# Design review: a nanobody against a Pseudomonas DUF2195 family protein

Target, a DUF2195 family protein: MLRTRLLVCLCLLSPLACSAEDIRLDNELADCAAVRLAPLAVQGNLATVEGDVELSKPIGDCACFSALARYTSSVEVEGVEQVLQQGLVNLKTGGKKTLVLASDPALIQGETTILTLSCAPPL

Starting nanobody, numbered sequentially along the chain: QVQLQESGGGLVQAGGSLRLSCTASGRGIEVLAMGWFRQAPGKEREFVATVRFKRGSTDYADSVKGRFTISRDNAKNTVYLQMNSLKPEDTAVYYCAALIRLYDLGGTVLPYWGQGTQVTVSS

In silico complex, binder last:
């Protein structure tokens, strides 16, 4: 299981007030697709992360019926997982993939984000 | 060499239940995933449910969630589909699908399909 930590610093003028955002990657496809996450980006009303995907073998070797993978972004609040976003990513090829973690960056402020990558059902 | 044997289809009244099974057989195989697809007359084949054999994780089409349950028996290379609260729109030919690793072909993963079993739900 790959674990990636992402620091979100609020400003340079208040270093003691900087908060760290952790993204825990639960990669069910790790035997086929290694994922390295870039720092969290905030663009407009979206929280995004760029994943650099390296395929060692097709994800069919990891029991996917298609080259599509599903990702789920969630946070744990009081012991309960709350899903913020789901999306599809095409893993026929590797490379950089942009993942939307939340439609409101405030939803992940001060929380550990869990990013799960798994097979998508075939369409 | 590799064969999928389906069973359990038939005629049932609306509200009734059926259980489908499908067994993969062959020398030197490892079942990575199995699932069910269906095709009604005049419609394209659609996804119903899948289960990954190693992790046991499942996916369902929205139209069957809460009514159908997929399960597997790793020792028997067998997948089951318990279909409850059947509706006339569930009438279709149900096809077993499998992703199978072939050790005699260097670990190549190939998809296999059953011949289909008819499910008919009368009102």
């Amino acid at each position: 299981m790959l674990r990636t930590r992402l620091l979100v610093c609020l400003c340079l003028l208040s270093p003691l007030a900087c908060s760290a955002e952790d993204i825990r990657l639960d990669n069910e496809l790790a035997d086929c697709a290694a994922v390295r996450l870039a720092p969290l980006a905030v663009q407009g009303n979206l929280a995004t992360v760029e994943g650099d995907v390296e395929l060692s073998k097709p994800i069919g070797d990891c029991a996917c019926f298609s080259a599509l993978a599903r990702y789920t972004s969630s946070v744990e609040v009081e012991g309960v997982e709350q899903v913020l976003q789901q999306g599809l990513v095409n893993l026929k090829t590797g490379g950089k993939k942009t993942l939307v973690l939340a439609s409101d960056p405030a939803l992940i402020q001060g929380e550990t984000t869990i990013l799960t990558l798994s097979c998508a059902p075939p369409l | 060499q590799v064969q999928l044997q389906e069973s359990g289809g038939g005629l049932v009244q609306a509200g009734g239940s059926l259980r489908l099974s499908c067994t993969a057989s062959g020398r030197g195989i490892e079942v990575l995933a199995m699932g069910w697809f269906r095709q009604a007359p005049g419609k394209e084949r659609e996804f119903v449910a899948t289960v990954r054999f190693k992790r046991g994780s499942t996916d369902y089409a929205d139209s069957v969630k809460g009514r159908f349950t997929i399960s597997r028996d790793n020792a028997k290379n067998t997948v089951y589909l318990q279909m409850n609260s059947l509706k006339p729109e569930d009438t279709a030919v149900y096809y077993c699908a499998a992703l199978i690793r072939l050790y005699d072909l260097g670990g190549t993963v190939l998809p296999y399909w059953g011949q289909g079993t008819q499910v008919t739900v009368s009102s």

All structures and binding effects described here were computed, and none has been tested by experiment.

## CDR3 and the target's Gly60–Phe65 stretch

The predicted effect of E30R, R101P and P111E on binding was strongly negative. In the starting binder, Glu30 and Pro111 had no steady contact, and Arg101 only grazed the target's Asp61. The mutant could not be placed reliably on the target, which those sparse contacts did not explain. Reversing a CDR1 charge or relocating a CDR3 proline may have disturbed the loops.

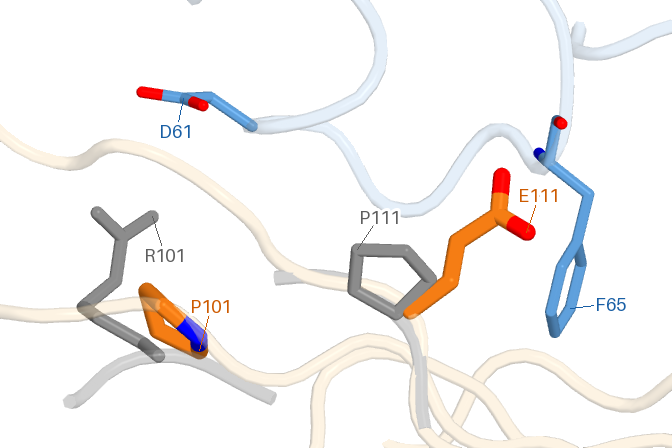
P111E and R101P are overlaid on the earlier design's pose near target Asp61 and Phe65, with old side chains gray, new ones orange and target residues blue. Each close-up shows one of several predicted models, with close polar atoms joined by dashes; a bond that most other predictions lack is treated as absent in the text.

Modelled binding by the S57T, L99K and P111E mutant surpassed that of the starting design, making it the running best. The binder's Leu99 had rested against target Ala63, Cys64 and Phe65. Lys99 still packed against Ala63 and Phe65 and added hydrogen bonds to the target backbone at Gly60 and Cys64, a plausible fit for a greasy stem ending in an amine. Binder Glu111 only brushed target Phe65, and Thr57 had no steady partner. Elsewhere, binder Phe37 reached Phe65 and Arg55 gained a salt bridge to target Asp26, while binder Leu32 left target Asp61.

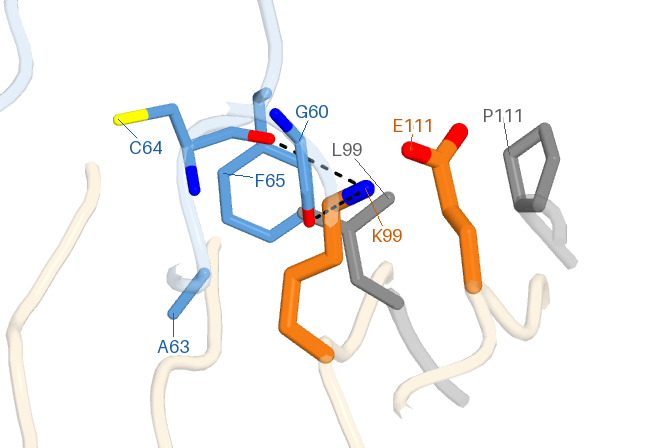
L99K and P111E are shown with target Gly60, Ala63, Cys64 and Phe65.

## The CDR2 edge and the surroundings of target Phe65

Note on R55A with V109L: predicted binding went down. The binder's Arg55 had formed salt bridges with target Asp26 and Glu28, and alanine held neither. Binder Leu109 kept valine's contact with target Asp61 and added Ala63, but the extra packing apparently could not pay for the lost charge pairing.

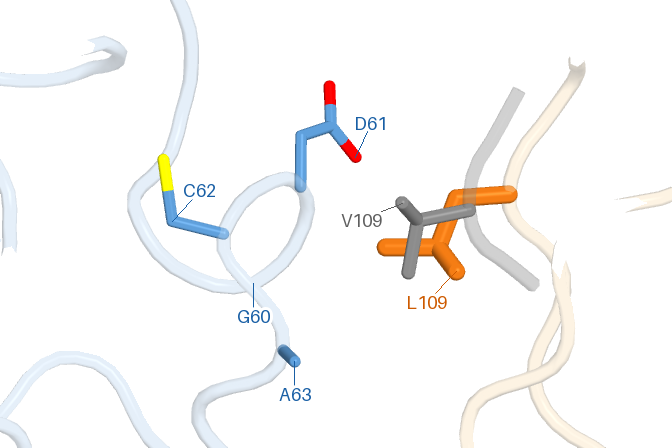
V109L is shown with target Gly60, Asp61, Cys62 and Ala63.

Honestly, the A97S and K99I mutant looked like a large step backward in the model. Binder Ala97 had lain against target Phe65, and Lys99 had bonded to the nearby backbone. No dependable pose emerged, perhaps because serine put a hydroxyl beside the ring while isoleucine's side chain could donate no hydrogen bond.

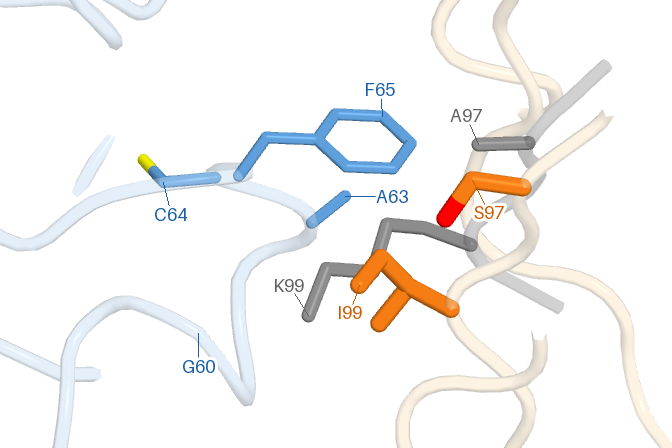
K99I and A97S are shown with target Gly60, Ala63, Cys64 and Phe65.

The computed effect of L32E, R52Q and R55H on binding was negative. Binder Glu32 touched target Ala63 as leucine had. At binder position 52, a salt bridge to target Glu28 and packing against Cys119 gave way to a hydrogen bond with the Ala63 backbone. Binder His55 still leaned on Glu28 but formed no salt bridges. The target's acidic patch seemed to prefer long, positively charged partners.

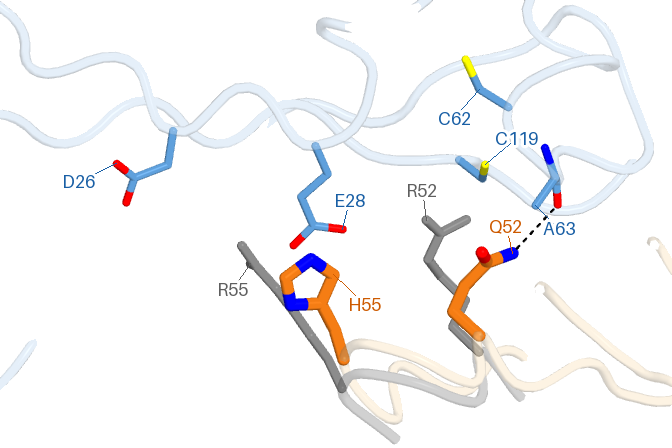
R52Q and R55H are shown with target Asp26, Glu28, Cys62, Ala63 and Cys119.

Predicted binding by the G35A and D59E mutant resembled that of the running best, and neither swap was kept. Binder Ala35 packed against target Phe65, which glycine had hardly reached, and Glu59 preserved aspartate's salt bridge to target Arg70 and contact with Pro121. However, binder Thr50 lost Phe65 and Arg55 lost its bridge to target Glu28, so gains and losses may have cancelled.

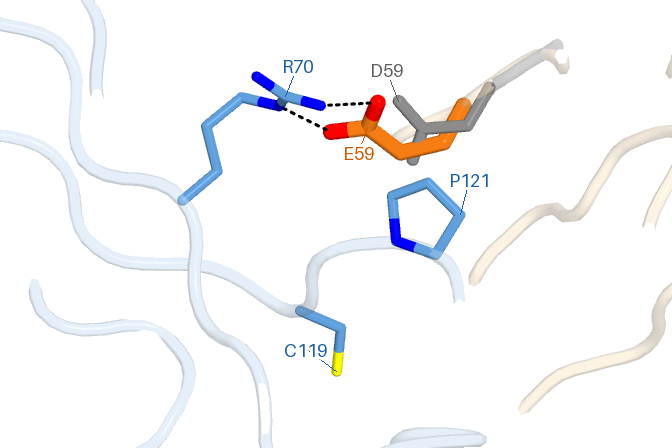
D59E is shown with target Arg70, Cys119 and Pro121.

Note on L32F, G35D and A97S: expected binding went down sharply. The binder's Leu32 had touched target Ala63, while its Gly35 and Ala97 bordered target Phe65. The model found no convincing arrangement for the mutant. An acid and a hydroxyl probably suited the ring's surroundings poorly, although crowding at position 32 was also possible.

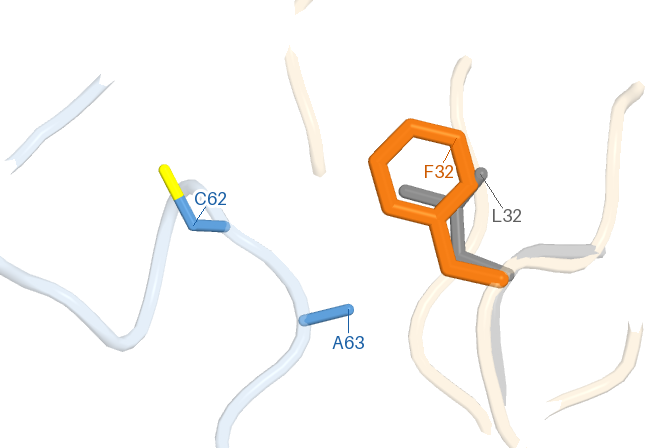
L32F is overlaid on the earlier design's pose beside target Cys62 and Ala63.

The R55G and V109Y mutant looked like a major setback in the prediction. Glycine removed the binder side chain that paired with target Asp26 and Glu28, while tyrosine added bulk where valine had met target Asp61. The resulting pose was too uncertain to show whether lost charge, a looser CDR2 or crowding mattered most.

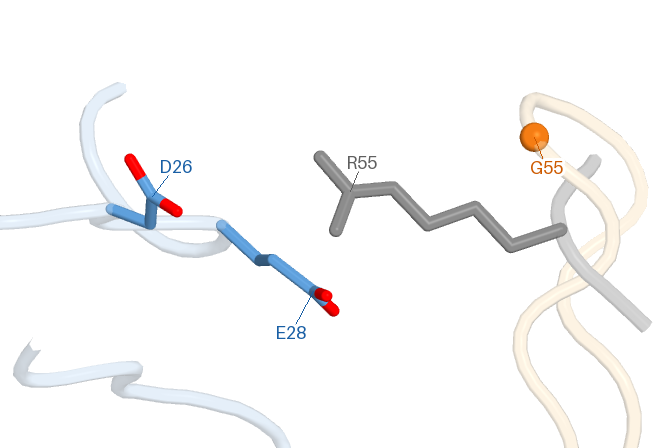
R55G is shown with target Asp26 and Glu28.

The modelled effect of L32W, A33E and R55T on binding was strongly negative. Binder Leu32 had packed against target Ala63, and Ala33 had skimmed target Ala63 and Phe65. A large ring and an acid may have fitted badly on that nonpolar surface, and threonine could not replace Arg55's salt bridges. No trustworthy pose was available to check these ideas.

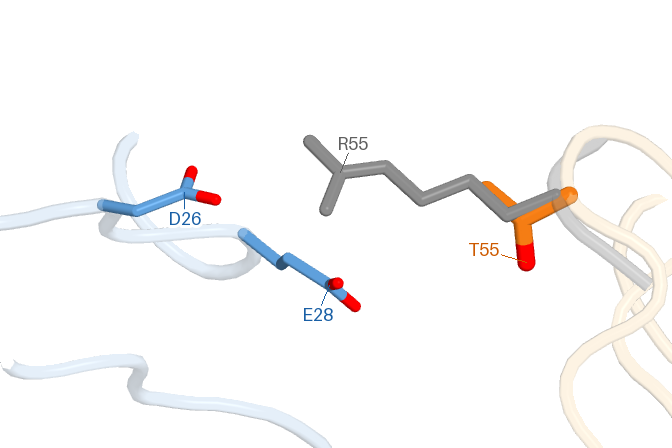
R55T is overlaid on the earlier design's pose beside target Asp26 and Glu28.

## Binder position 99 and the target backbone

Computed binding by the K99L and L102N mutant trailed that of the running best. Binder Leu99 packed against target Ala63, Cys64 and Phe65 without lysine's backbone hydrogen bonds, while position 102 had no steady contact before or after. Binder Leu32 regained target Asp61, but binder Phe37 and Arg55 lost target Phe65 and Asp26, respectively. This suggested that lysine influenced how the whole nanobody sat.

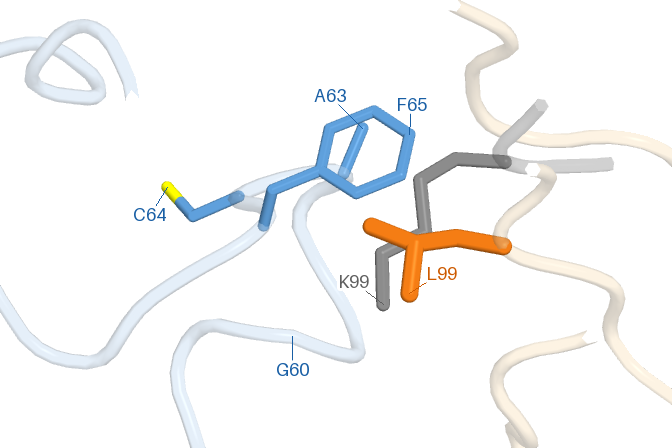
K99L is shown with target Gly60, Ala63, Cys64 and Phe65.

Note on T50M, A98H and K99F: predicted binding fell steeply. Binder Thr50 and Lys99 had packed against target Phe65, with Ala98 at the fringe. Bulkier side chains may have overfilled this space, and phenylalanine lacked lysine's amine, but the mutant gave no reliable complex to inspect.

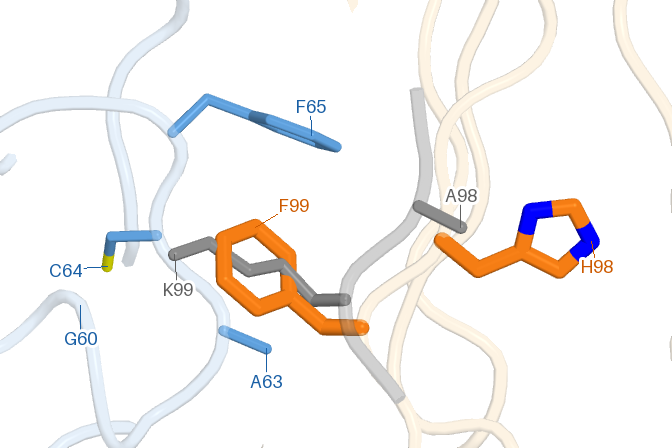
K99F and A98H are shown with target Gly60, Ala63, Cys64 and Phe65.

Honestly, the E30R and K99L mutant looked like a large step backward in modelled binding. It gave up lysine's bonds to the target backbone and had no well-defined pose. Leucine at 99 had allowed a pose before, so suspicion also fell on E30R, shared with the first mutant. Binder Glu30 had no steady target partner, however, so the contacts left the size of the drop unexplained.

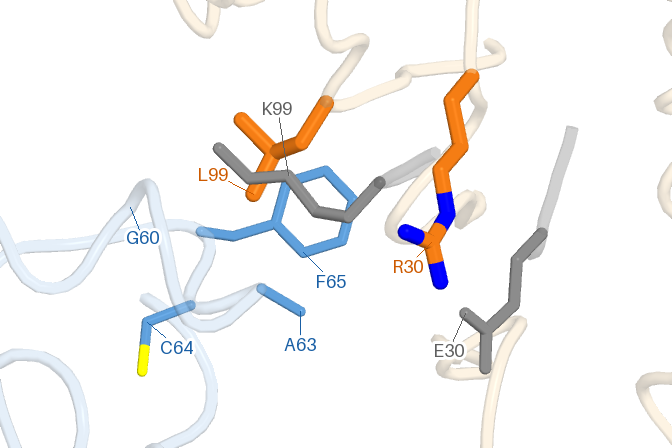
K99L and E30R are shown with target Gly60, Ala63, Cys64 and Phe65.

The predicted effect of K99L with Y103L was negative. Binder position 103 made no lasting contact either way. Leu99 again packed without hydrogen bonding, and binder Phe37 and Arg55 again let go of target Phe65 and Asp26. Target Asp61 gained packing from binder Leu32 and a backbone hydrogen bond from binder Arg101, apparently too little to compensate.

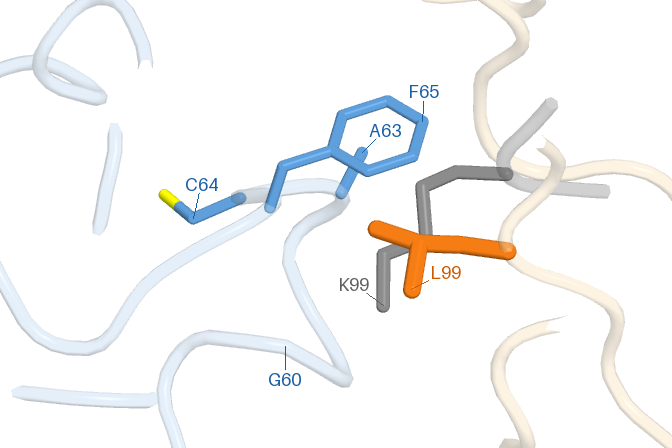
K99L is shown beside target Gly60, Ala63, Cys64 and Phe65.

## The flanks of CDR1 and CDR3

Modelled binding by the M34L and L110K mutant surpassed that of the running best, and both swaps were carried forward. Binder Met34 had only grazed target Phe65, and neither Leu34 nor either residue at 110 held a steady contact. Binder Glu111 now packed against Phe65, while Arg55 lost its salt bridge to target Glu28. Direct contacts did not explain the gain, which may have come from a shift in loop shape.

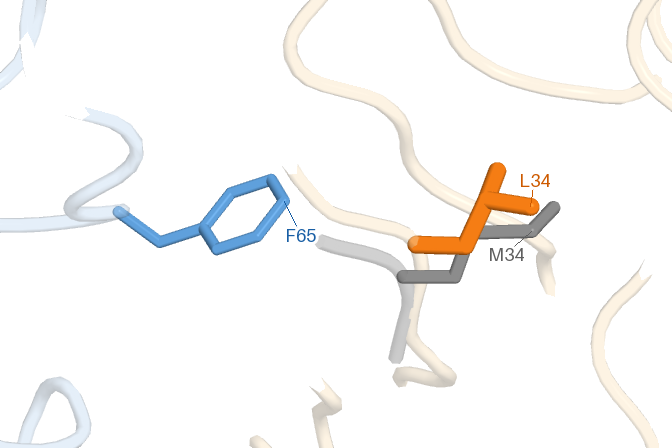
M34L is shown with target Phe65.

Note on G28N, K99L and L102N: computed binding went down against the new running best. Binder positions 28 and 102 remained without steady contacts, and Leu99 lacked lysine's hydrogen bond to the target's Cys64 backbone. Binder Arg55 switched its salt bridge from target Asp26 to Glu28, binder Thr57 lost a hydrogen bond to Glu28, and binder Glu111 left target Phe65. Removing the lysine again seemed to have distant effects.

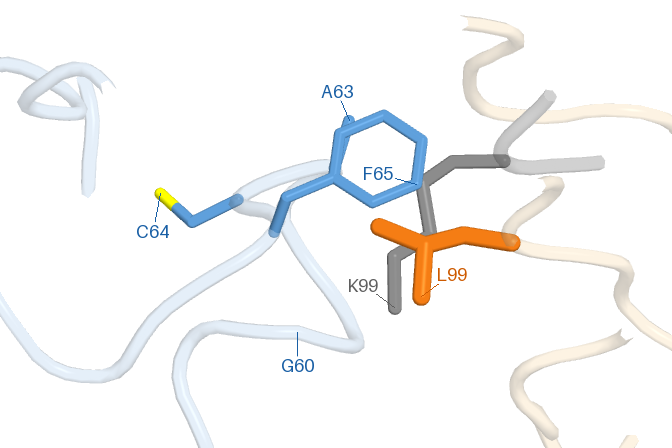
K99L is drawn with target Gly60, Ala63, Cys64 and Phe65.

The R101Y and V109R mutant looked like a large step backward in the prediction. Binder Val109 had packed against target Asp61, which Arg101 touched only lightly. Although arginine at 109 offered that acid an opposite charge, no credible pose resulted. The long side chain may have lacked room, or the two swaps may have reshaped CDR3.

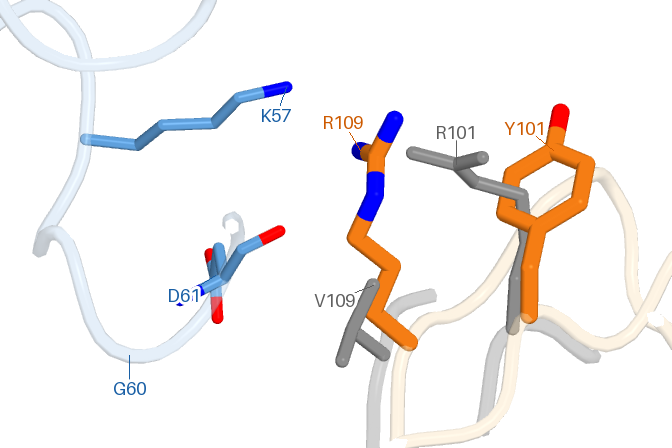
V109R and R101Y are shown with target Lys57, Gly60 and Asp61.

## The whole interface

The best design overall carried M34L, S57T, L99K, L110K and P111E. Its predicted binding was far better than that of the start, with moderate confidence in the modelled interface.

Final nanobody: QVQLQESGGGLVQAGGSLRLSCTASGRGIEVLALGWFRQAPGKEREFVATVRFKRGTTDYADSVKGRFTISRDNAKNTVYLQMNSLKPEDTAVYYCAAKIRLYDLGGTVKEYWGQGTQVTVSS

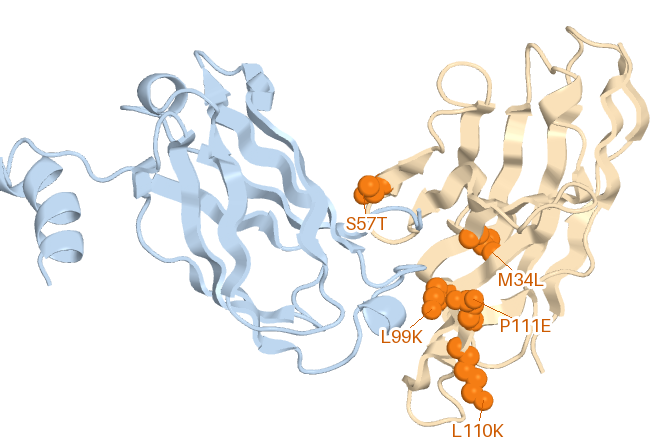
The final complex is shown with the target pale blue, the binder pale orange and the side chains that differ from the start as orange spheres.

The predictions favored a binder that surrounded target Phe65 with compact side chains (Ala33, Thr50 and Ala97), along with Phe37, Lys99 and Glu111. At 99 they favored lysine, which could both pack and hydrogen bond to the target backbone. Every mutant that replaced it fared worse, though each also carried other swaps.

In CDR2, the favored chemistry was complementary charge: binder Arg52 and Arg55 facing target Glu28 and Asp26, supported by Thr57's hydrogen bond, and an acid at 59 facing target Arg70. The binder's aromatic Phe37 and Phe47 covered the target's Pro121–Pro122 segment, while its nonpolar Leu32 and Val109 met target Ala63 and Asp61. Leu34 and Lys110 were favored as a pair, apparently for indirect reasons.

The predictions argued against mutants that removed the CDR2 arginines, made position 99 purely hydrophobic, introduced E30R or A97S, put acids at 33 or 35, or added much bulk at 32, 50, 98 or 109. Because these swaps were all tried in combination, each remained a suspect rather than an isolated cause.